# Minibinder substitutions at the surface of a GOLD domain-containing protein

Target, a GOLD domain-containing protein from Ecdysozoa: MIYAFIANPEIAPASLWNRKDIVEFKNTIKKEGSEGIIKVGHGETVTVRVPTHEEGTCLFWEFATDYYDIGFGVYFEWTIADSNQVSIHVSESDDEDEYDETNGEGIEGGAPAVPGNPAVGDVESGGPQRRIRDPNKPRQDEIIPVYRRDCHEEVYAGSHSYPGRGVYLLKFDNSYSLWRSKTLYYRVYYSK

Starting minibinder, 63 residues: MKKKKKKIKPLSILQSPNGHALSIPESEGLSEEEKIEKFYKLYPEDRGKKIFIFPAYQVEHER

Predicted complex (target, then binder):
């Protein structure tokens, strides 16, 4: 029996779907104000952190981009946030964009622990290395794996029932893009 | 201080049995029938299906 995605038994599957009103959606987000519009630079990943609300039971999201796709996934971090507000974190992947293999300067290439690269590691125990991580950081569970989404063509929307108290991490991953920044339009909300 | 506006904006969520959902701010003052028609316009494949309506809230950003 395969365990790769038999997640924690207390975590329900998420839903993700599309709709075609992308122009109207972007106009709605613009009307609501600039908080739902983010420029995701080339080589960057934007993480939208959404704490669970004490009286909430389900998270909902909607997003779209201009012109180009973006990676999207959802993780759940088991930590109690200091604030109920949404916060935005920007990170760069490991030198992807400034690092070019040709420069070999990365002799340690990107992965010292891994000569074979991230694709390995007990991290590379024969495949998906999504085994349990080390305990020195808050546990995170994968709700939706990060994949590139054609959200420049249709609005993507989704929902997930809270597995407990913690923080949702909505990942908008542009780390693979060498030269294109992406304009992201998004909205998050919760129900009781 | 970050503007203490602990504003929680009330919304209606409409949802179909397929799981498709739409939030509509209560400040728009739409009737239930108007909300449902707005939902069907966005998800025409759900037309004819029972639409559930329940409360939801959009939380403001820290910045």
């Amino acid at each position: 029996m395969i365990y790769a995605f038999i997640a924690n038994p207390e975590i329900a599957p998420a839903s993700l779907w599309n709709r075609k009103d992308i122009v109207e959606f972007k106009n709605t987000i613009k009307k609501e104000g600039s908080e739902g519009i983010i420029k995701v630079g080339h080589g960057e990943t934007v993480t939208v952190r959404v704490p669970t609300h004490e009286e909430g039971t389900c998270l909902f999201w909607e997003f779209a981009t201009d012109y180009y796709d973006i990676g999207f996934g959802v993780y759940f971090e088991w930590t109690i946030a200091d604030s109920n507000q949404v916060s935005i974190h920007v990170s760069e992947s490991d030198d992807e964009d400034e690092y070019d293999e040709t420069n070999g300067e990365g002799i340690e290439g990107g992965a010292p622990a891994v000569p074979g690269n991230p694709a390995v590691g007990d991290v590379e125990s024969g495949g998906p290395q999504r085994r349990i991580r080390d305990p020195n950081k808050p546990r995170q569970d994968e709700i939706i794996p990060v994949y590139r989404r054609d959200c420049h063509e249709e609005v993507y929307a989704g929902s997930h029932s809270y597995p407990g108290r913690g923080v949702y991490l909505l990942k908008f991953d542009n780390s693979y893009s060498l030269w294109r920044s992406k304009t992201l339009y998004y909205r998050v909300y919760y129900s009781k | 201080m970050k503007k203490k506006k602990k504003k929680i904006k009330p919304l209606s969520i409409l949802q179909s049995p397929n799981g498709h959902a739409l939030s509509i701010p209560e400040s728009e003052g739409l009737s239930e029938e108007e909300k449902i028609e707005k939902f069907y316009k966005l998800y025409p494949e759900d037309r004819g299906k029972k639409i559930f309506i329940f409360p939801a809230y959009q939380v403001e950003h820290e910045r």

The site consists largely of target strands and their adjoining loops. Initially, the binder's first two strands lie against target Trp17, Phe60 and Tyr189, its third strand pairs with target Tyr190, and its tail reaches target Val86 and Tyr186. All structures and binding effects described here come from computational prediction, not laboratory testing. Each variant is built on, and compared with, the incumbent, the best design so far.

## 1. Binder positions 8, 43 and 57

With serine in place of Ile8, glutamine in place of Tyr43 and leucine in place of Tyr57, predicted binding is far poorer. In the incumbent, Tyr43 hydrogen-bonds to target Trp17, Tyr57 lies against target Tyr190 and Lys192, and Ile8 has no stable target contact. The variant cannot be placed reliably, perhaps because both aromatic rings are gone.

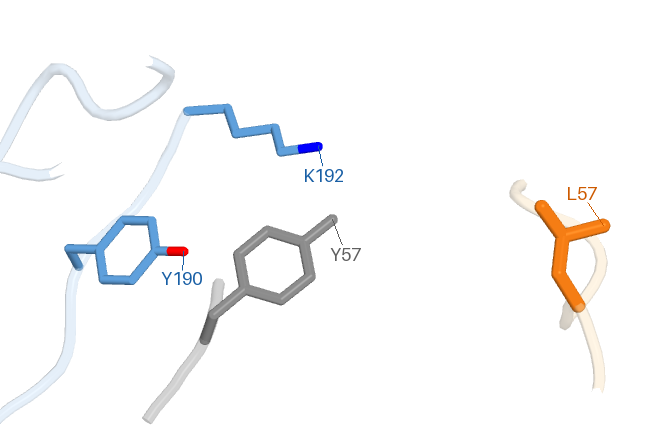
Leucine in place of Tyr57, overlaid on the incumbent's pose, with the old side chain gray, the new one orange and target Tyr190 and Lys192 blue. Each close-up shows one of several predicted models, with close polar atoms joined by dashes; the discussion ignores those that don't recur across predictions.

## 2. Binder positions 11 and 57

Under alanine in place of Leu11 and methionine in place of Tyr57, modelled binding is roughly preserved. Ala11 still touches target Tyr189. Met57 loses target Lys192 but keeps the backbone hydrogen bond and side-chain contact with Tyr190, suggesting that a ring is not essential here. The incumbent stays.

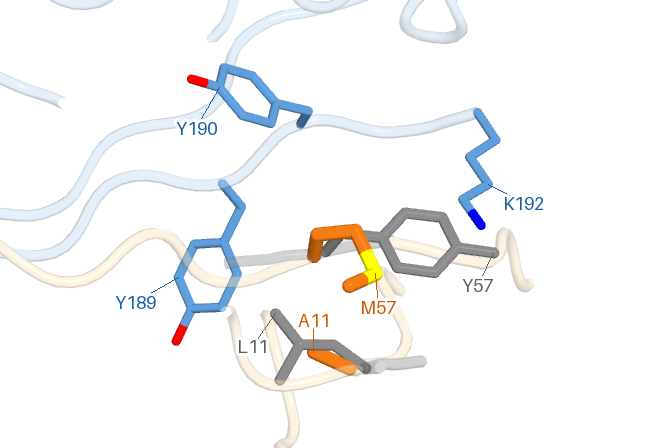
Methionine in place of Tyr57 and alanine in place of Leu11, with target Tyr189, Tyr190 and Lys192.

## 3. Binder positions 19 and 55

Putting phenylalanine in place of Gly19 and glutamine in place of Pro55 greatly hurts predicted binding. Gly19 only grazes target Trp17, as Pro55 does target Ser191 and Lys192, and the variant has no dependable pose. Glycine and proline both shape a backbone, so altered binder geometry is a possible cause.

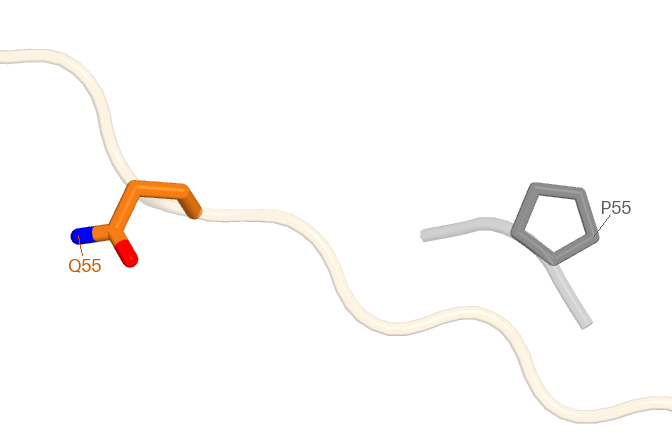
Glutamine in place of Pro55, overlaid on the incumbent's pose, with no target residue close enough to draw.

## 4. Binder positions 23 and 61

Valine in place of Ser23 with isoleucine in place of His61 is computed to reduce affinity. Ser23 touches target Tyr189, while His61 sits among target Glu35, Val86 and Ile88 and hydrogen-bonds to Tyr186. Isoleucine's side chain cannot make that bond, which may matter, although the variant's placement is too uncertain to tell.

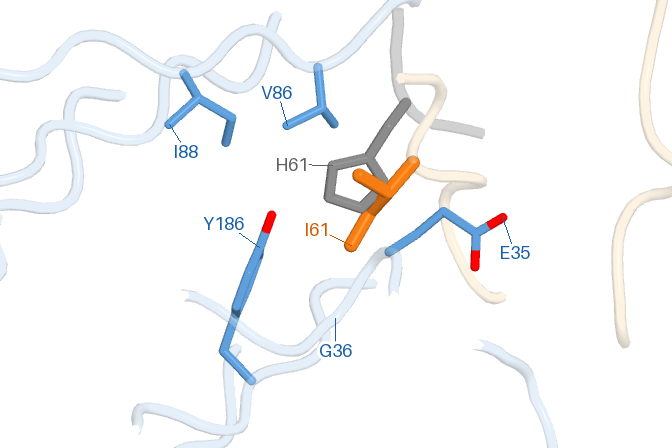
Isoleucine in place of His61, with target Glu35, Val86, Ile88 and Tyr186.

## 5. Binder positions 59 and 60

Against the incumbent, tyrosine in place of Val59 and alanine in place of Glu60 are predicted to give a better binder. Val59 contacts only target Tyr190. Tyr59 also reaches target Val50, Pro51, Val86, Val188 and Tyr189, hydrogen-bonds to Tyr162 and the Pro51 backbone, and pairs its backbone with Val188. A ring with a polar tip seems to suit this mostly nonpolar pocket. Position 60 goes from marginal contact to a backbone hydrogen bond with target Val86. Both substitutions carry forward.

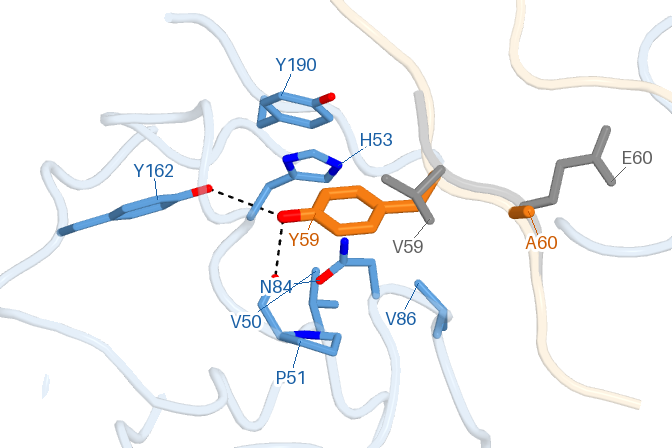
Tyrosine in place of Val59 and alanine in place of Glu60, with target Val50, Pro51, Val86, Tyr162 and Tyr190.

## 6. Binder positions 22 and 23

Glutamate in place of Leu22 and phenylalanine in place of Ser23 push predicted binding upward. Leu22 scarcely reaches target Arg19, whereas Glu22 forms a salt bridge with it. Phe23 gives up serine's hydrogen bond to target Arg187 but extends from Tyr189 across target Trp17, Arg19, Phe60, Glu62 and Ala157. Charge pairing and greater burial may both contribute, and both substitutions are kept.

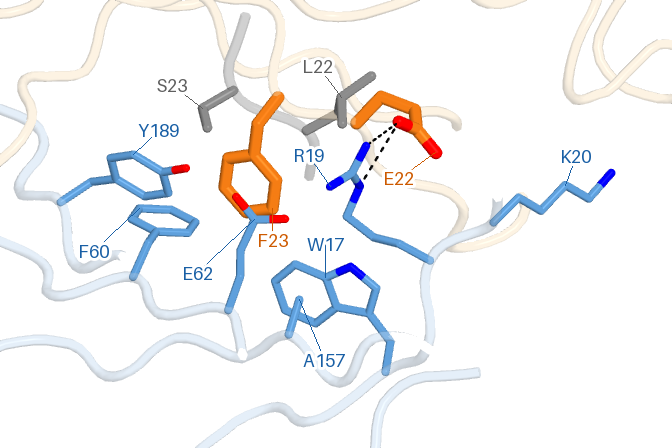
Phenylalanine in place of Ser23 and glutamate in place of Leu22, with target Trp17, Arg19, Phe60 and Tyr189.

## 7. Binder positions 21 and 60

With isoleucine in place of Ala21 and glutamate in place of Ala60, binding is likely to be better. Ala21 touches target Trp17; Ile21 adds target Phe60 and a backbone hydrogen bond with Asn18, plausibly filling that aromatic patch more fully. The restored binder Glu60 keeps the backbone bond to target Val86, so that bond does not require alanine. This variant becomes the incumbent.

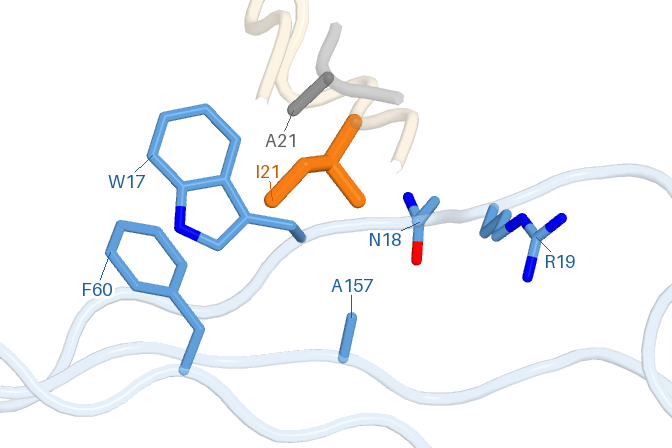
Isoleucine in place of Ala21, with target Trp17, Asn18 and Phe60.

## 8. Binder positions 19 and 57

Under alanine in place of Gly19 and leucine in place of Tyr57, modelled binding is severely impaired. In the incumbent, the backbones of Gly19 and Tyr57 bond to target Asn18 and Tyr190, respectively; the variant finds no reliable position. Even a methyl group may be too much at 19, but Leu57 also appears in variant 1 and could be responsible.

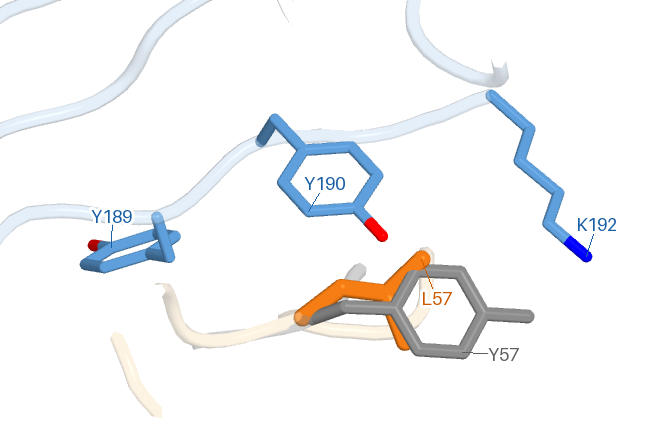
Leucine in place of Tyr57, with target Tyr189, Tyr190 and Lys192.

## 9. Binder positions 43 and 62

Putting arginine in place of Tyr43 and aspartate in place of Glu62 sharply hurts predicted binding. Tyr43 lies against target Lys20 and bonds to its backbone, whereas Arg43 bonds to the target Asn18 backbone instead. Asp62 retains glutamate's contacts with target Gln85, Val86 and Ser87. Elsewhere, binder Phe54 loses target Phe60. Repulsion from target Arg19 and Lys20 is possible, but the contacts do not fully explain so large a drop.

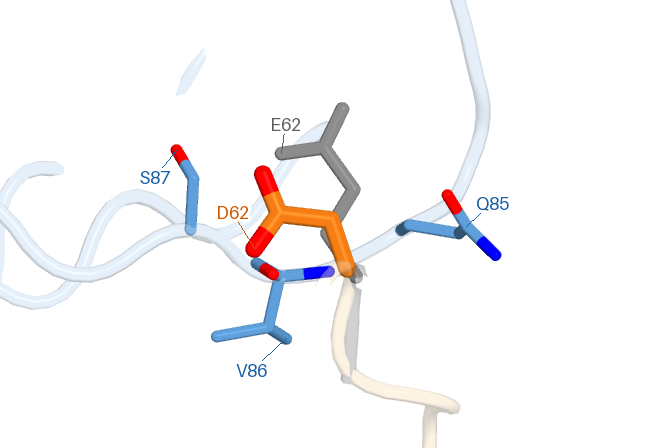
Aspartate in place of binder Glu62, with target Gln85, Val86 and Ser87.

## 10. Binder positions 20, 54 and 60

Serine in place of His20, methionine in place of Phe54 and serine in place of Glu60 are together computed to reduce affinity. Ser20 loses histidine's faint contact with target Trp17 and Asn18, and Met54 keeps target Phe60 but loses Ser191. Ser60 adds a hydrogen bond to target Gln85, apparently too little to offset the reduced packing.

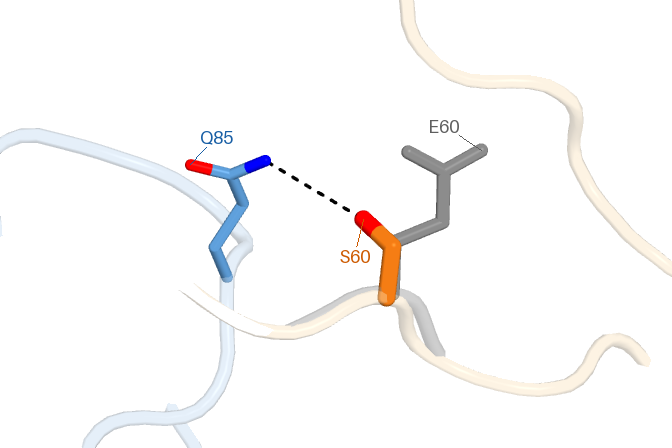
Serine in place of binder Glu60, with target Gln85.

## 11. Binder positions 13 and 21

Relative to the incumbent, glutamate in place of Ile13 and methionine in place of Ile21 are predicted to give a far poorer binder. Both isoleucines rest against target Phe60, and the variant has no credible pose. A charge probably suits that nonpolar surface badly, and methionine lacks the branching that favors a strand.

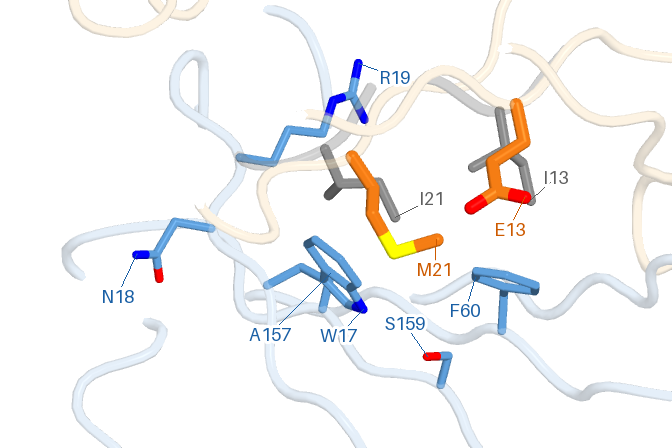
Methionine in place of Ile21 and glutamate in place of Ile13, overlaid on the incumbent's pose, with target Trp17, Asn18 and Phe60.

## 12. Binder positions 16 and 61

Lysine in place of Ser16 and tyrosine in place of His61 push predicted binding steeply downward. Ser16 only brushes target Trp17, and Lys16 makes no lasting target contact. Tyr61 still touches target Glu35, Val86 and Tyr186 but lacks histidine's hydrogen bond to Tyr186. That loss may contribute, as may the disappearance of binder Glu22's salt bridge to target Arg19.

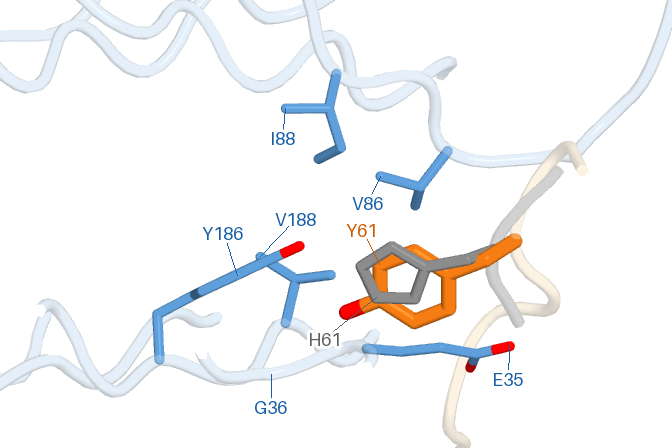
Tyrosine in place of His61, with target Glu35, Val86 and Tyr186.

## 13. Binder positions 6, 28 and 43

With threonine in place of Lys6, leucine in place of Glu28 and asparagine in place of Tyr43, binding is likely to be better. Positions 6 and 28 make no stable target contact before or after. Asn43 trades tyrosine's packing and backbone bond at target Lys20 for a hydrogen bond to the lysine itself, while binder Glu22 and Leu42 also engage Lys20. A small, neutral residue may let this region settle closer, though its effect is not isolated. All three substitutions carry forward.

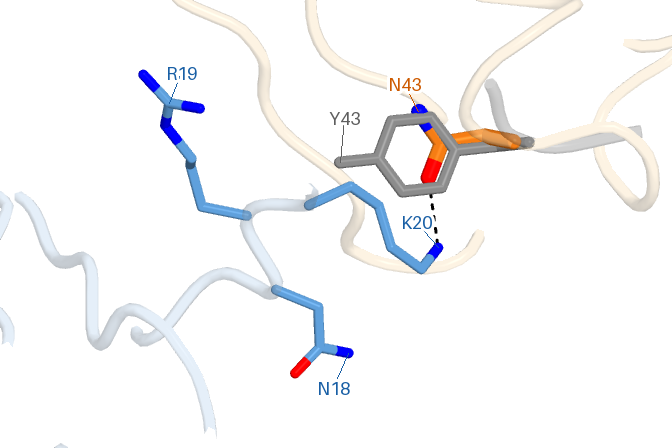
Asparagine in place of Tyr43, with target Asn18, Arg19 and Lys20.

## 14. Binder positions 19 and 23

Under phenylalanine in place of Gly19 and tyrosine in place of Phe23, modelled binding is heavily impaired. In the incumbent, Gly19 pairs with target Asn18, and Phe23 sits among target Arg19, Phe60, Glu62 and Tyr189. The variant cannot be positioned with confidence. The added hydroxyl may fit poorly, but every variant replacing Gly19 fares badly, so tyrosine need not be the cause.

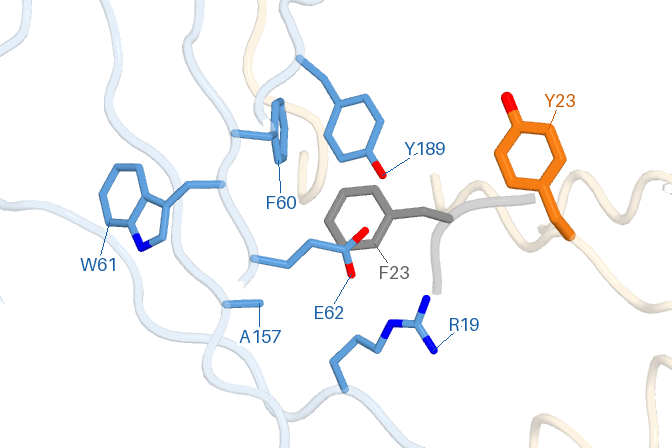
Tyrosine in place of Phe23, overlaid on the incumbent's pose, with target Arg19, Phe60, Glu62 and Tyr189.

## 15. Binder positions 59 and 61

Putting isoleucine in place of Tyr59 and leucine in place of His61 hurts predicted binding. Ile59 holds target Val188, Tyr189 and Tyr190 but loses the rest of the pocket, including hydrogen bonds to Pro51, His53 and Tyr162. Leu61 loses the hydrogen bonds to target Glu35 and Tyr186, and the binder's tail unpairs from target Val86. Hydrophobic bulk alone seems insufficient here.

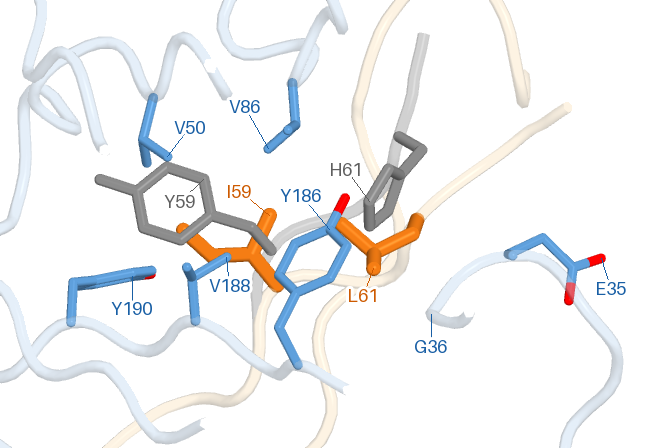
Isoleucine in place of Tyr59 and leucine in place of His61, with target Glu35, Val50, Val86, Tyr186 and Tyr190.

## 16. Binder positions 21 and 23

Leucine in place of Ile21 with isoleucine in place of Phe23 is computed to reduce affinity greatly. Leu21 keeps isoleucine's contacts, but Ile23 touches only target Tyr189, giving up Arg19, Phe60 and Glu62. Binder Glu22 and Leu42 also leave target Lys20. The missing ring is the likelier cause, although the substitutions are not tested separately.

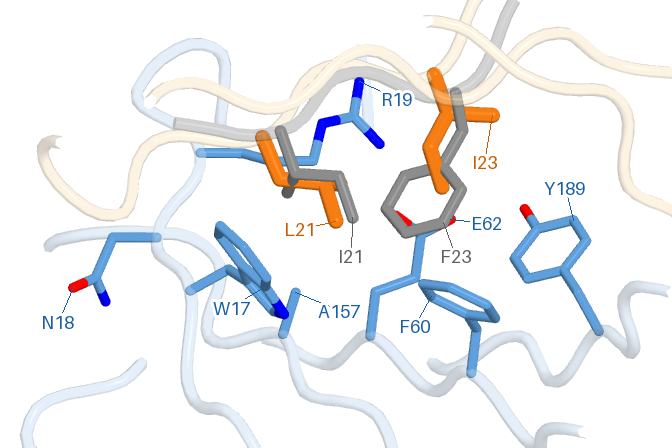
Leucine in place of Ile21 and isoleucine in place of Phe23, with target Trp17, Arg19, Phe60 and Tyr189.

## What the predictions favor

Variant 13 is the overall best, with a confidently modelled interface and far better predicted binding than the start. It carries Thr6, Ile21, Glu22, Phe23, Leu28, Asn43 and Tyr59.

Final sequence: MKKKKTKIKPLSILQSPNGHIEFIPESLGLSEEEKIEKFYKLNPEDRGKKIFIFPAYQYEHER

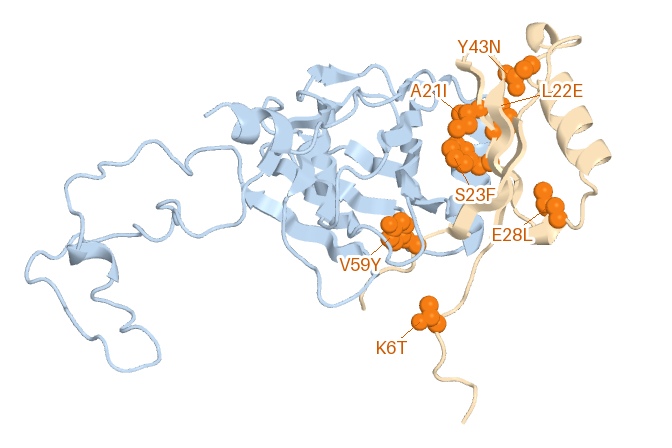
The final complex, with the target pale blue, the binder pale orange and side chains that differ from the start as orange spheres.

The predictions favor nonpolar coverage of the target surface formed by Trp17, Phe60 and Tyr189, through binder Ile13, Ile21, Phe23 and Phe54. They also favor a ring with hydrogen-bonding ability at binder positions 59 and 61: tyrosine reaching target Pro51 and Tyr162, and histidine bonding to target Tyr186. Near target Arg19 and Lys20, the preferred combination is an acidic residue at binder position 22 and a small, neutral amide at 43.

Backbone pairing ties binder positions 19 and 21 to target Asn18, 57 to Tyr190, 59 to Val188, and 60 and 62 to Val86. Alanine at binder position 11 and methionine at 57 appear tolerated together.

Because substitutions always come in groups, individual attributions remain inferences. With that caveat, the predictions argue against replacing the binder's Gly19 or His61, removing its rings at 23 or 59, or giving it a charge at 13, arginine at 43 or leucine at 57.